# Mutating a nanobody against a fibrinogen C-terminal domain-containing protein

The target was a fibrinogen C-terminal domain-containing protein from Elasmobranchii, possibly just one domain of it.

Target sequence: MATKMGCVLTAIILLAMGAANCDEEIANLHMLPAEERTTRSIRVRPPSGYPKDCSAVRGRSGLHVIKPNGSPPLVVYCQLSRFGGGWTTIQKNIRRTKITWKESWTAYKFGFGNILQDHWLGNEYIFKIISQGNYKVMFLICDSRGRERVAYYDSFAIGNERSGYQLSLGRYSGNAGNALIGTVKSGVHDNMKFSTFDRDQDLSRSNCAQSCKGGFWYNSCYKVNLNSKSIFWYGLCNGNCMLSQILIKPNNVCRRV

Starting nanobody, numbered sequentially along the chain: QVQLVESGGGLVQAGGSLRLSCAASGFIDRIIVAHWYRQAPGKEREWVAAIVGISGEPHYADSVKGRFTISRDNAKNTVYLQMNSLKPEDTAVYYCNVVFIRGGRISAFYWGQGTQVTVSS

In silico complex, binder last:
């Protein structure tokens, strides 16, 4: 039961001292978005049709329209300038907006929040995206000291709604620590179903989503909790991470000349 | 702040038509993307239609293509769903959800309260 008490909130000023490693992400928070700059890429349809995810998007990081197979068009944040580019953002928590993260199953299914700030893309749309091929995932965390940490999993999938959007992760690499898999049974997120306060699918006797005031692939309850005002990553921060993002990108295949 | 109000639902016989409206109240500059969803009794909510971009490009679920038409009036901050050739399986509460600009900023998805559509056989 090590993680049940991990939802205790600690209110910390977002602009922590020593945020040098996360400077780019923090600088993007302080930019005043102009309507023209922030909306241009979603106002005009590309000549070749909408790309299926951000790996096929050209241009600057920011808002773009994608249309995954079998999905309506979606407005997403594309990270095109860092980490090799081509990353589709499915979660961002910069602790800046007034969203509660304690949202219904339907809200987590179809998404909520501010696409430039705190948001969840939507489990149904995440499922549509990753169903197009083999995807990898990056968890980008600013730890409690403002240092940028990453956890990569070389395979990322979720099941359909009937499966409870069950999480499947591949091999870990990076410097954030393998907290989503780990060795402690009660904190393993891999193979967990997604839970919300109104759809409890965790392995706890109590409702993790209700007590943690969020939605996530809860176990009993977690070693990682990103959809919360108190961002938690085991080994990095105990409810006081400064921000988190979850980004996905298709795995490359060998090209032939 | 911004509220979405769905209206235009009602009881209609199979083969009939209804026009749903999703009106945004409060100060917004424009709606950029809007979606219609529906939820039948005892079923999960499902996507129906979307309208996207400055041109208002429409997209539809296969189950409604050719029967439903989505449109948008940005002067009225209103999205419409014209539903023709209605079938009993179209019976549901219909919801809208939008991405919009207010004060030069893009804002979050919002949900209305829904409007009931009942198609009798």
């Amino acid at each position: 039961m090590a993680t049940k008490m991990g939802c205790v909130l600690t209110a910390i000023i977002l602009l922590a001292m020593g945020a040098a490693n996360c400077d780019e992400e923090i600088a993007n928070l302080h930019m005043l978005p102009a309507e023209e700059r922030t909306t241009r890429s979603i106002r005009v349809r590309p000549p070749s049709g909408y790309p299926k995810d951000c790996s096929a998007v050209r241009g600057r990081s920011g808002l773009h329209v994608i249309k995954p197979n079998g999905s309506p068009p979606l407005v997403v944040y594309c990270q095109l300038s860092r980490f090799g580019g081509g990353w589709t953002t499915i979660q961002k928590n910069i602790r800046r907006t007034k969203i509660t993260w304690k949202e219904s199953w339907t809200a987590y299914k179809f998404g909520f929040g501010n696409i430039l700030q705190d948001h969840w893309l939507g489990n149904e749309y995440i499922f549509k995206i990753i169903s197009q091929g083999n995807y990898k995932v990056m968890f980008l965390i600013c730890d409690s000291r403002g240092r940028e940490r990453v956890a990569y999993y070389d395979s990322f999938a979720i099941g359909n709604e009937r499966s409870g959007y069950q999480l499947s992760l591949g091999r870990y690499s990076g410097n954030a620590g393998n907290a989503l898999i780990g060795t402690v049974k009660s904190g393993v997120h891999d193979n967990m179903k997604f839970s919300t306060f109104d759809r409890d699918q965790d392995l706890s006797r109590s409702n993790c989503a209700q007590s943690c005031k969020g939605g996530f692939w809860y176990n009993s309850c977690y070693k990682v909790n990103l959809n919360s005002k108190s961002i938690f990553w085991y080994g990095l921060c105990n409810g006081n991470c400064m921000l988190s993002q979850i980004l996905i990108k298709p795995n490359n295949v060998c090209r032939r000349v | 702040q911004v509220q979405l109000v769905e209206s235009g639902g009602g009881l209609v016989q199979a083969g009939g038509s209804l026009r749903l409206s999703c009106a945004a109240s409060g100060f917004i500059d424009r709606i950029i993307v809007a979606h219609w969803y529906r939820q039948a009794p005892g079923k999960e909510r499902e996507w129906v239609a979307a309208i996207v971009g400055i041109s208002g490009e429409p997209h539809y679920a296969d189950s409604v293509k050719g029967r439903f038409t989505i449109s948008r009036d940005n002067a009225k901050n209103t999205v419409y769903l014209q539903m023709n050739s209605l079938k009993p399986e179209d019976t549901a509460v219909y919801y809208c959800n939008v991405v919009f600009i207010r004060g030069g900023r893009i804002s979050a998805f919002y949900w209305g309260q829904g409007t009931q559509v009942t198609v009798s056989s």

All structures and binding outcomes here were predicted by a computer model, not measured.

## 1. I32H

Ile32, in the nanobody's CDR1, rested against the target's Ile42. Histidine in its place was predicted to impair binding. The mutant could not be placed reliably on the target, perhaps because a polar ring suited this hydrophobic contact poorly.

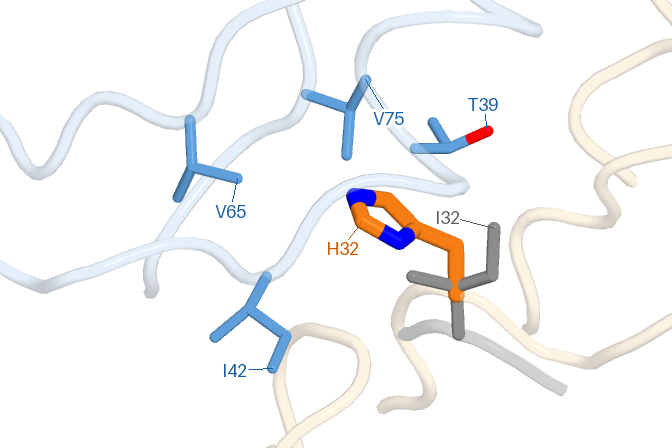
I32H near target Thr39, Ile42, Val65 and Val75, with the old side chain gray, the new one orange and the target's residues blue. In every panel, a dashed line is a polar contact in that particular model; the text follows the consensus of the predictions, so the two can differ.

## 2. V52P/H59F/F109L

In CDR2, Val52 touched target Val65 and Pro73, and His59 touched Lys67 and Pro73. Phe109 in CDR3 lay against target Gly111 and Ile115, with a backbone hydrogen bond to Gly113. Together, the mutations were predicted to impair binding. No dependable pose emerged, and the blame could not be divided among them.

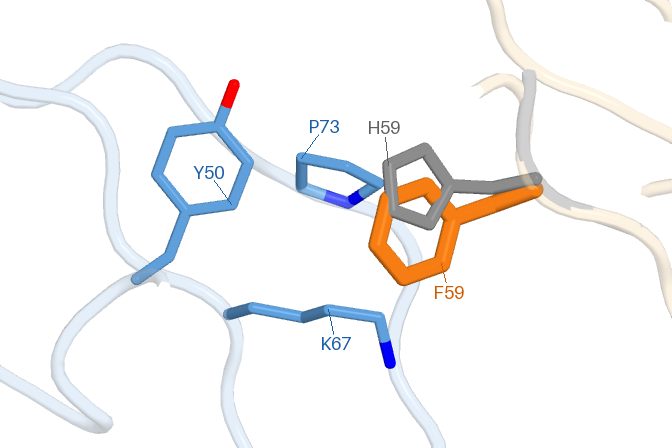
H59F laid onto the parent's pose, near target Tyr50, Lys67 and Pro73.

## 3. E57S/V99G/I101R

Glu57 in CDR2 formed a salt bridge with target Arg45 and a hydrogen bond with Tyr50. In CDR3, Val99 grazed target Ile115, while Ile101 met Glu35 and Thr39. Predicted binding was impaired, and the pose became uncertain. Removing the bridging charge may have mattered, but so may either other mutation.

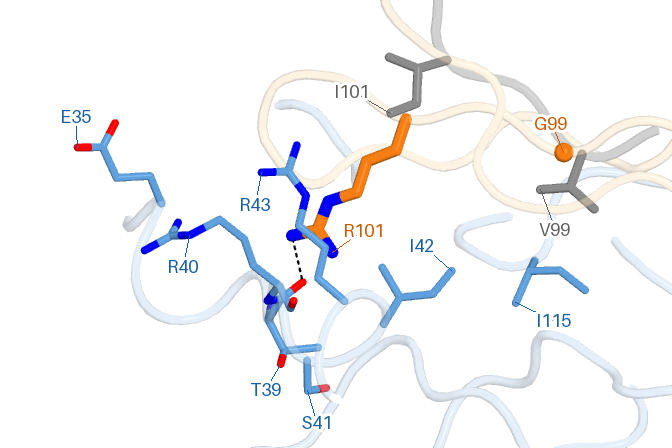
I101R and V99G with target Glu35, Thr39 to Arg43, and Ile115.

## 4. V52Y

Tyrosine replaced the nanobody's Val52, which sat against target Val65 and Pro73. This was predicted to impair binding. The model found no convincing placement, possibly because the ring was too bulky for the site.

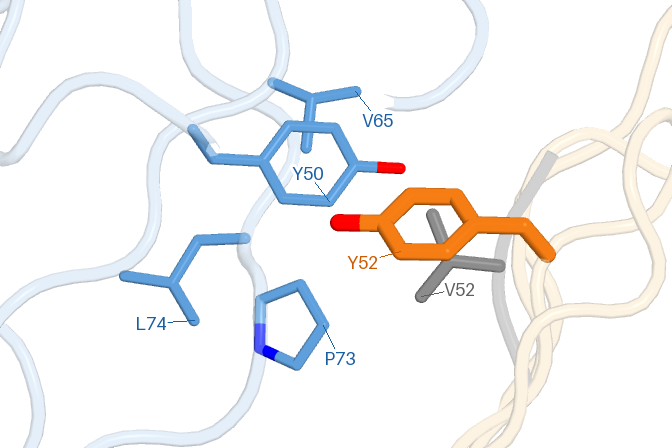
V52Y near target Tyr50, Val65, Pro73 and Leu74.

## 5. V52L

Leucine replaced the same valine, beside target Val65 and Pro73. The mutation was predicted to improve binding, and this mutant became the parent. Leu52 kept the contact with Pro73 and traded Val65 for Tyr50, while the nanobody's Val99 settled against target Ile115. A longer, flexible aliphatic side chain probably filled this hydrophobic patch better.

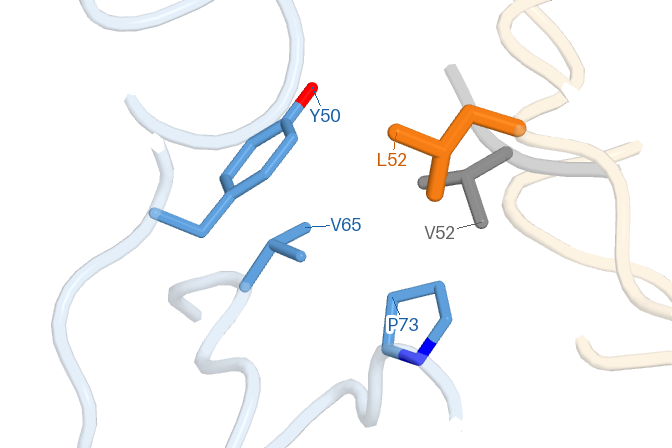
V52L near target Tyr50, Val65 and Pro73.

## 6. I101Q

Ile101 in CDR3 leaned on target Glu35 and Thr39. Glutamine left predicted binding about the same, so the parent stayed. Gln101 only brushed Thr39, and the nanobody's Asp29 was no longer near the like-charged target Glu35. Either isoleucine contributed little, or reduced repulsion offset the lost packing.

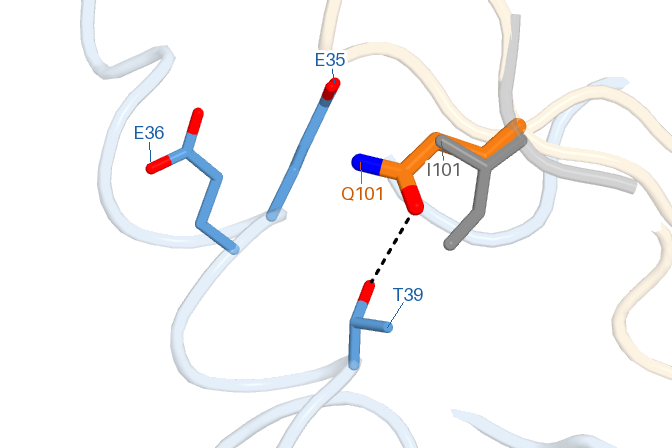
I101Q near target Glu35, Glu36 and Thr39.

## 7. S107A

Ser107 in CDR3 made only glancing contact with target Gly113 and Asn114. Alanine was predicted to improve binding greatly, making this mutant the parent.

Ala107 nestled against target Leu63 and Leu116, and its backbone hydrogen-bonded to Asn114 and to the backbone of Ile115. The nanobody's Ile106 gave up its Leu63 contact and Asn114 bond, while Ile32 gained a contact with target Val75. Dropping the hydroxyl probably let position 107 tuck in beside the leucines, bringing the backbones together.

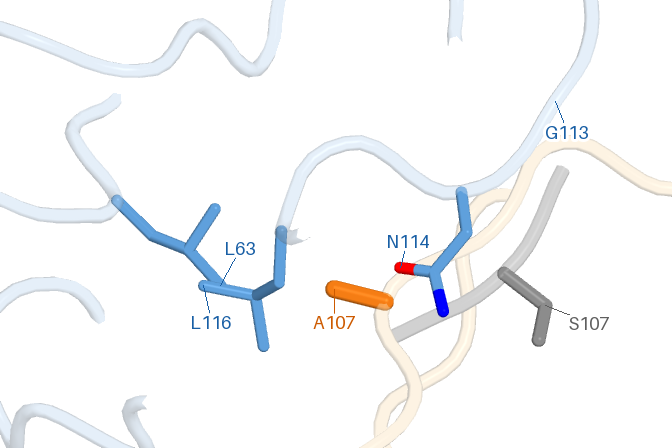
S107A near target Leu63, Gly113, Asn114 and Leu116.

## 8. A108Y

Ala108 in CDR3 rested on target Asn114. With tyrosine here, the model predicted impaired binding. Tyr108 still touched Asn114, but neighboring Ala107 lost target Leu63, suggesting that the ring had nudged the loop out of place.

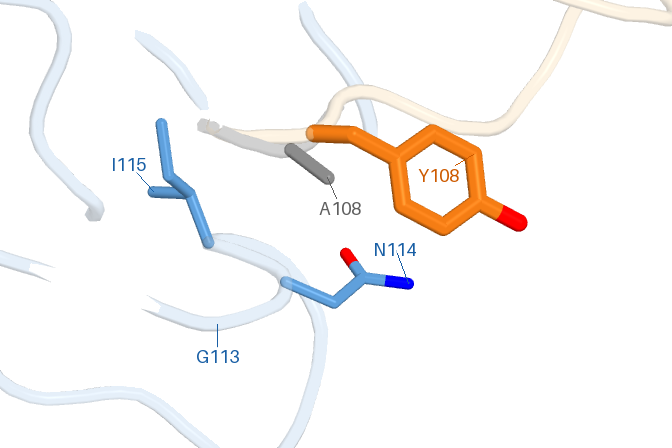
A108Y near target Gly113, Asn114 and Ile115.

## 9. L52F

Leu52 in CDR2 lay against target Tyr50 and Pro73. Phenylalanine was predicted to impair binding severely. It kept both contacts and added Val65, so the contacts alone did not explain the loss. Given the earlier tyrosine result, a rigid aromatic ring probably fitted poorly here.

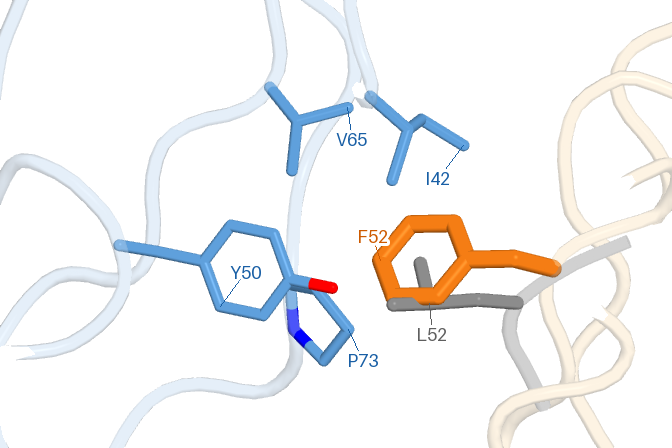
L52F near target Ile42, Tyr50, Val65 and Pro73.

## 10. A107T

The nanobody's Ala107 sat against target Leu63 and Leu116, with backbone bonds to Asn114 and Ile115. Threonine sharply impaired predicted binding.

Thr107 held no stable contact, and the nanobody's Ile106 returned to target Leu63. Its Phe109 lost the Gly111 contact and Gly113 bond, and its Ile32 left Val75. Like serine, threonine carries a hydroxyl, and it is also branched, so this site appeared to need something small and nonpolar.

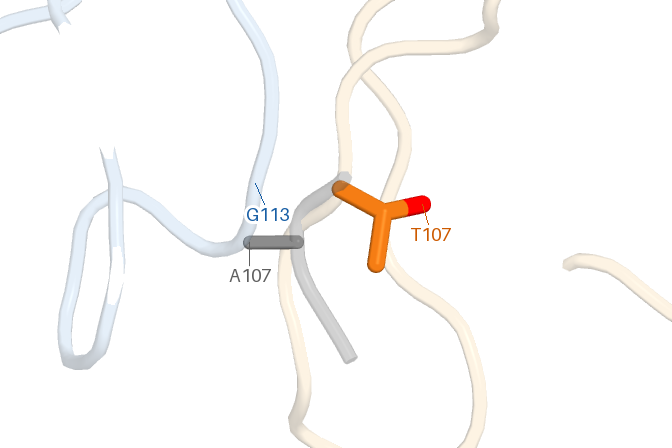
A107T near target Gly113, with the parent laid onto the mutant's pose.

## 11. S55T/E57R/F109R

In CDR2, Ser55 had no lasting target contact, and Glu57 paired with target Arg45. Phe109 in CDR3 covered target Gly111, Phe112 and Ile115 and bonded to the Gly113 backbone. The combination was predicted to impair binding heavily.

Thr55 stayed out of contact, and Arg57 touched target Tyr50 but could not form the salt bridge. Arg109 retained Gly111 and the backbone bond while losing Phe112 and Ile115. Charge reversal and lost hydrophobic packing were both plausible causes.

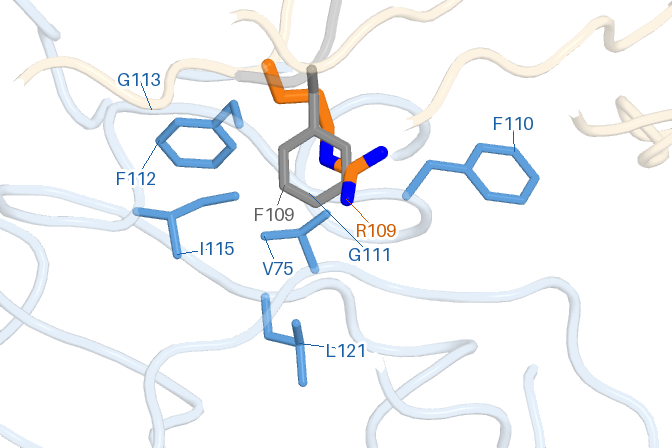
F109R near target Val75, Phe110 to Gly113, Ile115 and Leu121.

## 12. V99H

Val99 in CDR3 contacted target Val75 and Ile115. Histidine was predicted to impair binding badly. It kept only Val75, and the nanobody's framework Glu44 stopped packing against target Glu161. A larger, polar ring was probably a poor match for those aliphatic side chains.

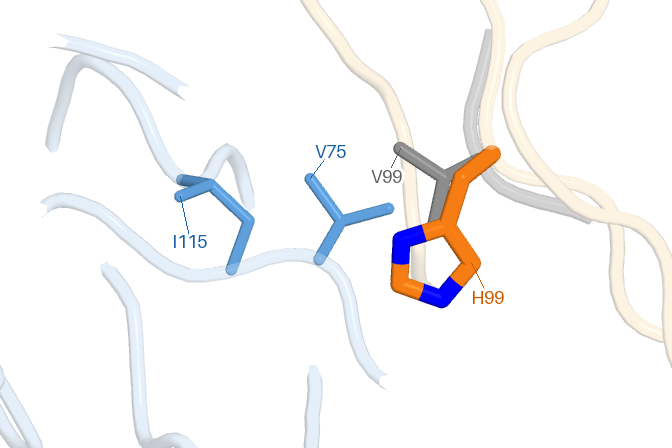
V99H near target Val75 and Ile115.

## 13. I32P/S55A/R105H

The nanobody's Ile32 touched target Val75, its Ser55 had no steady partner, and its Arg105 in CDR3 skimmed target Leu29, Asn114 and Leu116. These mutations together were predicted to impair binding substantially.

Neither Pro32 nor Ala55 held a contact, and His105 only grazed target His30, Asn114 and Leu116. The salt bridge from nanobody Glu57 to target Arg45 also disappeared. Proline may have distorted CDR1, though it was not tested alone.

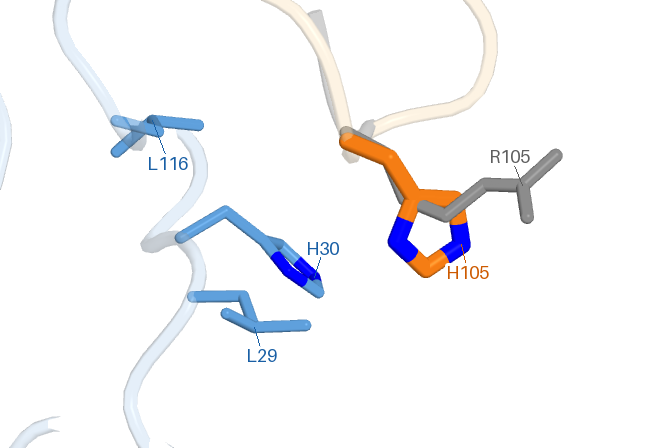
R105H near target Leu29, His30 and Leu116.

## 14. F109T

The ring of Phe109 in CDR3 spanned target Gly111, Phe112 and Ile115, and its backbone bonded to Gly113. A switch to threonine was predicted to impair binding.

Only the backbone bond survived at this position. The nanobody's Ala108 also lost target Asn114, although its Ile54 picked up Ile42. Threonine was probably too small and polar to cover the same surface.

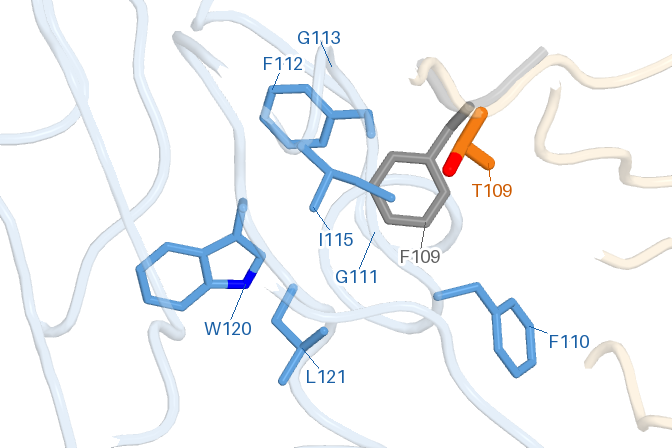
F109T near target Phe110 to Gly113, Ile115, Trp120 and Leu121.

## 15. I101L/I106D/A108Y

In CDR3, Ile101 touched target Glu35, Ile106 lightly met Asn114 and Leu116, and Ala108 rested on Asn114. The trio was predicted to improve binding and was carried forward as the parent.

Leu101 had no persistent contact, Asp106 hydrogen-bonded to target Asn114, and Tyr108 lay against that same residue. Since A108Y alone had fared worse, the gain depended on one or both of the other mutations. The new hydrogen bond was a plausible contributor, but it was never isolated.

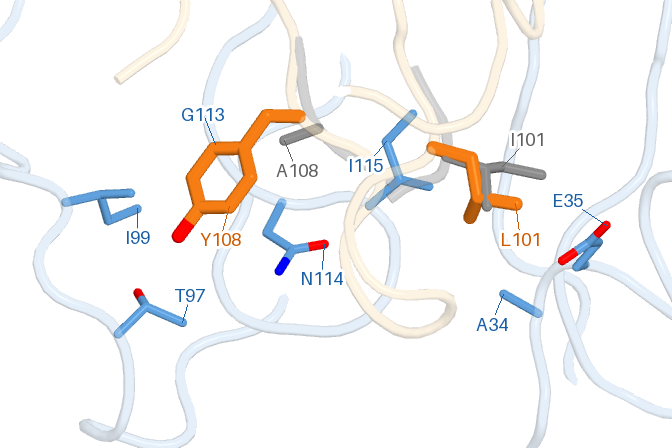
A108Y and I101L with target Ala34, Glu35, Thr97, Ile99 and Gly113 to Ile115.

## 16. Y108K

The nanobody's Tyr108 lay against target Asn114. Lysine made little difference to predicted binding, and the parent was kept. Lys108 touched Asn114 too, suggesting that an aromatic ring was not essential in this setting.

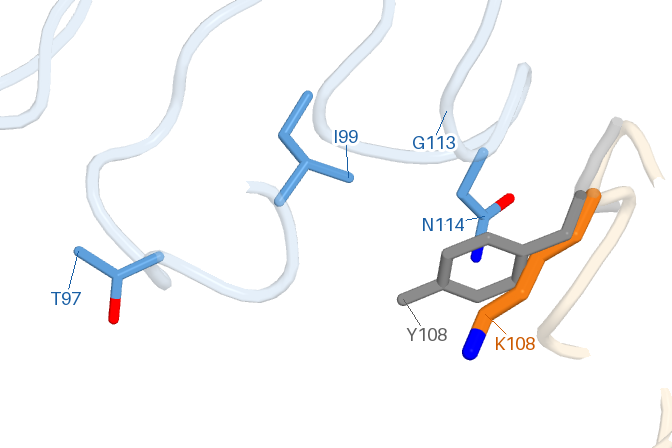
Y108K near target Thr97, Ile99, Gly113 and Asn114.

## What the predictions favored

The best design was mutant 15, carrying V52L/I101L/I106D/S107A/A108Y. It had a confidently modelled interface and was predicted to bind far better than the starting nanobody.

Final sequence: QVQLVESGGGLVQAGGSLRLSCAASGFIDRIIVAHWYRQAPGKEREWVAAILGISGEPHYADSVKGRFTISRDNAKNTVYLQMNSLKPEDTAVYYCNVVFLRGGRDAYFYWGQGTQVTVSS

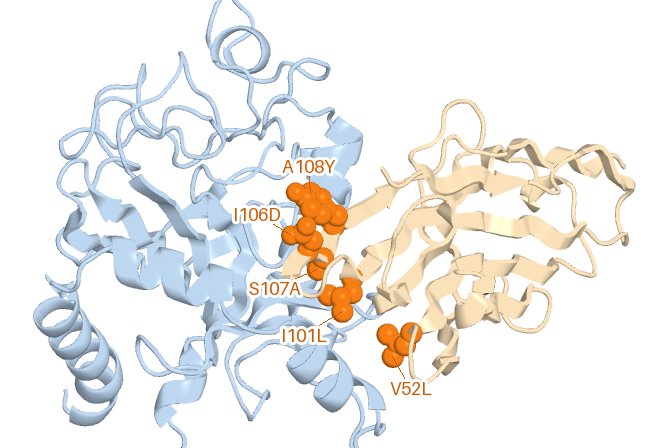
The final complex, with the target pale blue, the nanobody pale orange and side chains that differ from the start as orange spheres.

In CDR3, the predictions favored a small, nonpolar alanine at 107, beside target Leu116 and with its backbone bonded to Asn114 and Ile115. They also favored a large hydrophobic ring at 109 over target Gly111 to Ile115, and a compact aliphatic valine at 99 against Ile115. Asp106, bonded to target Asn114, was supported only as part of a combination. Position 101 looked tolerant, while the response at 108 seemed to depend on the surrounding loop.

In the other loops, the predictions favored leucine at 52 against target Tyr50, Val65 and Pro73, and isoleucine at 32, which ended up against Val75. Glu57 paired with target Arg45 and looked worth keeping, though it was never mutated alone.

The framework supplied contacts that no mutant tested. Nanobody Tyr37, Arg45 and Trp111 gathered around target Phe110, Trp47 met target Pro72, and Glu44 formed a salt bridge with target Arg199.

The predictions argued against aromatic rings at 52, histidine at 32 or 99, hydroxyl-bearing side chains at 107, and a small polar residue at 109.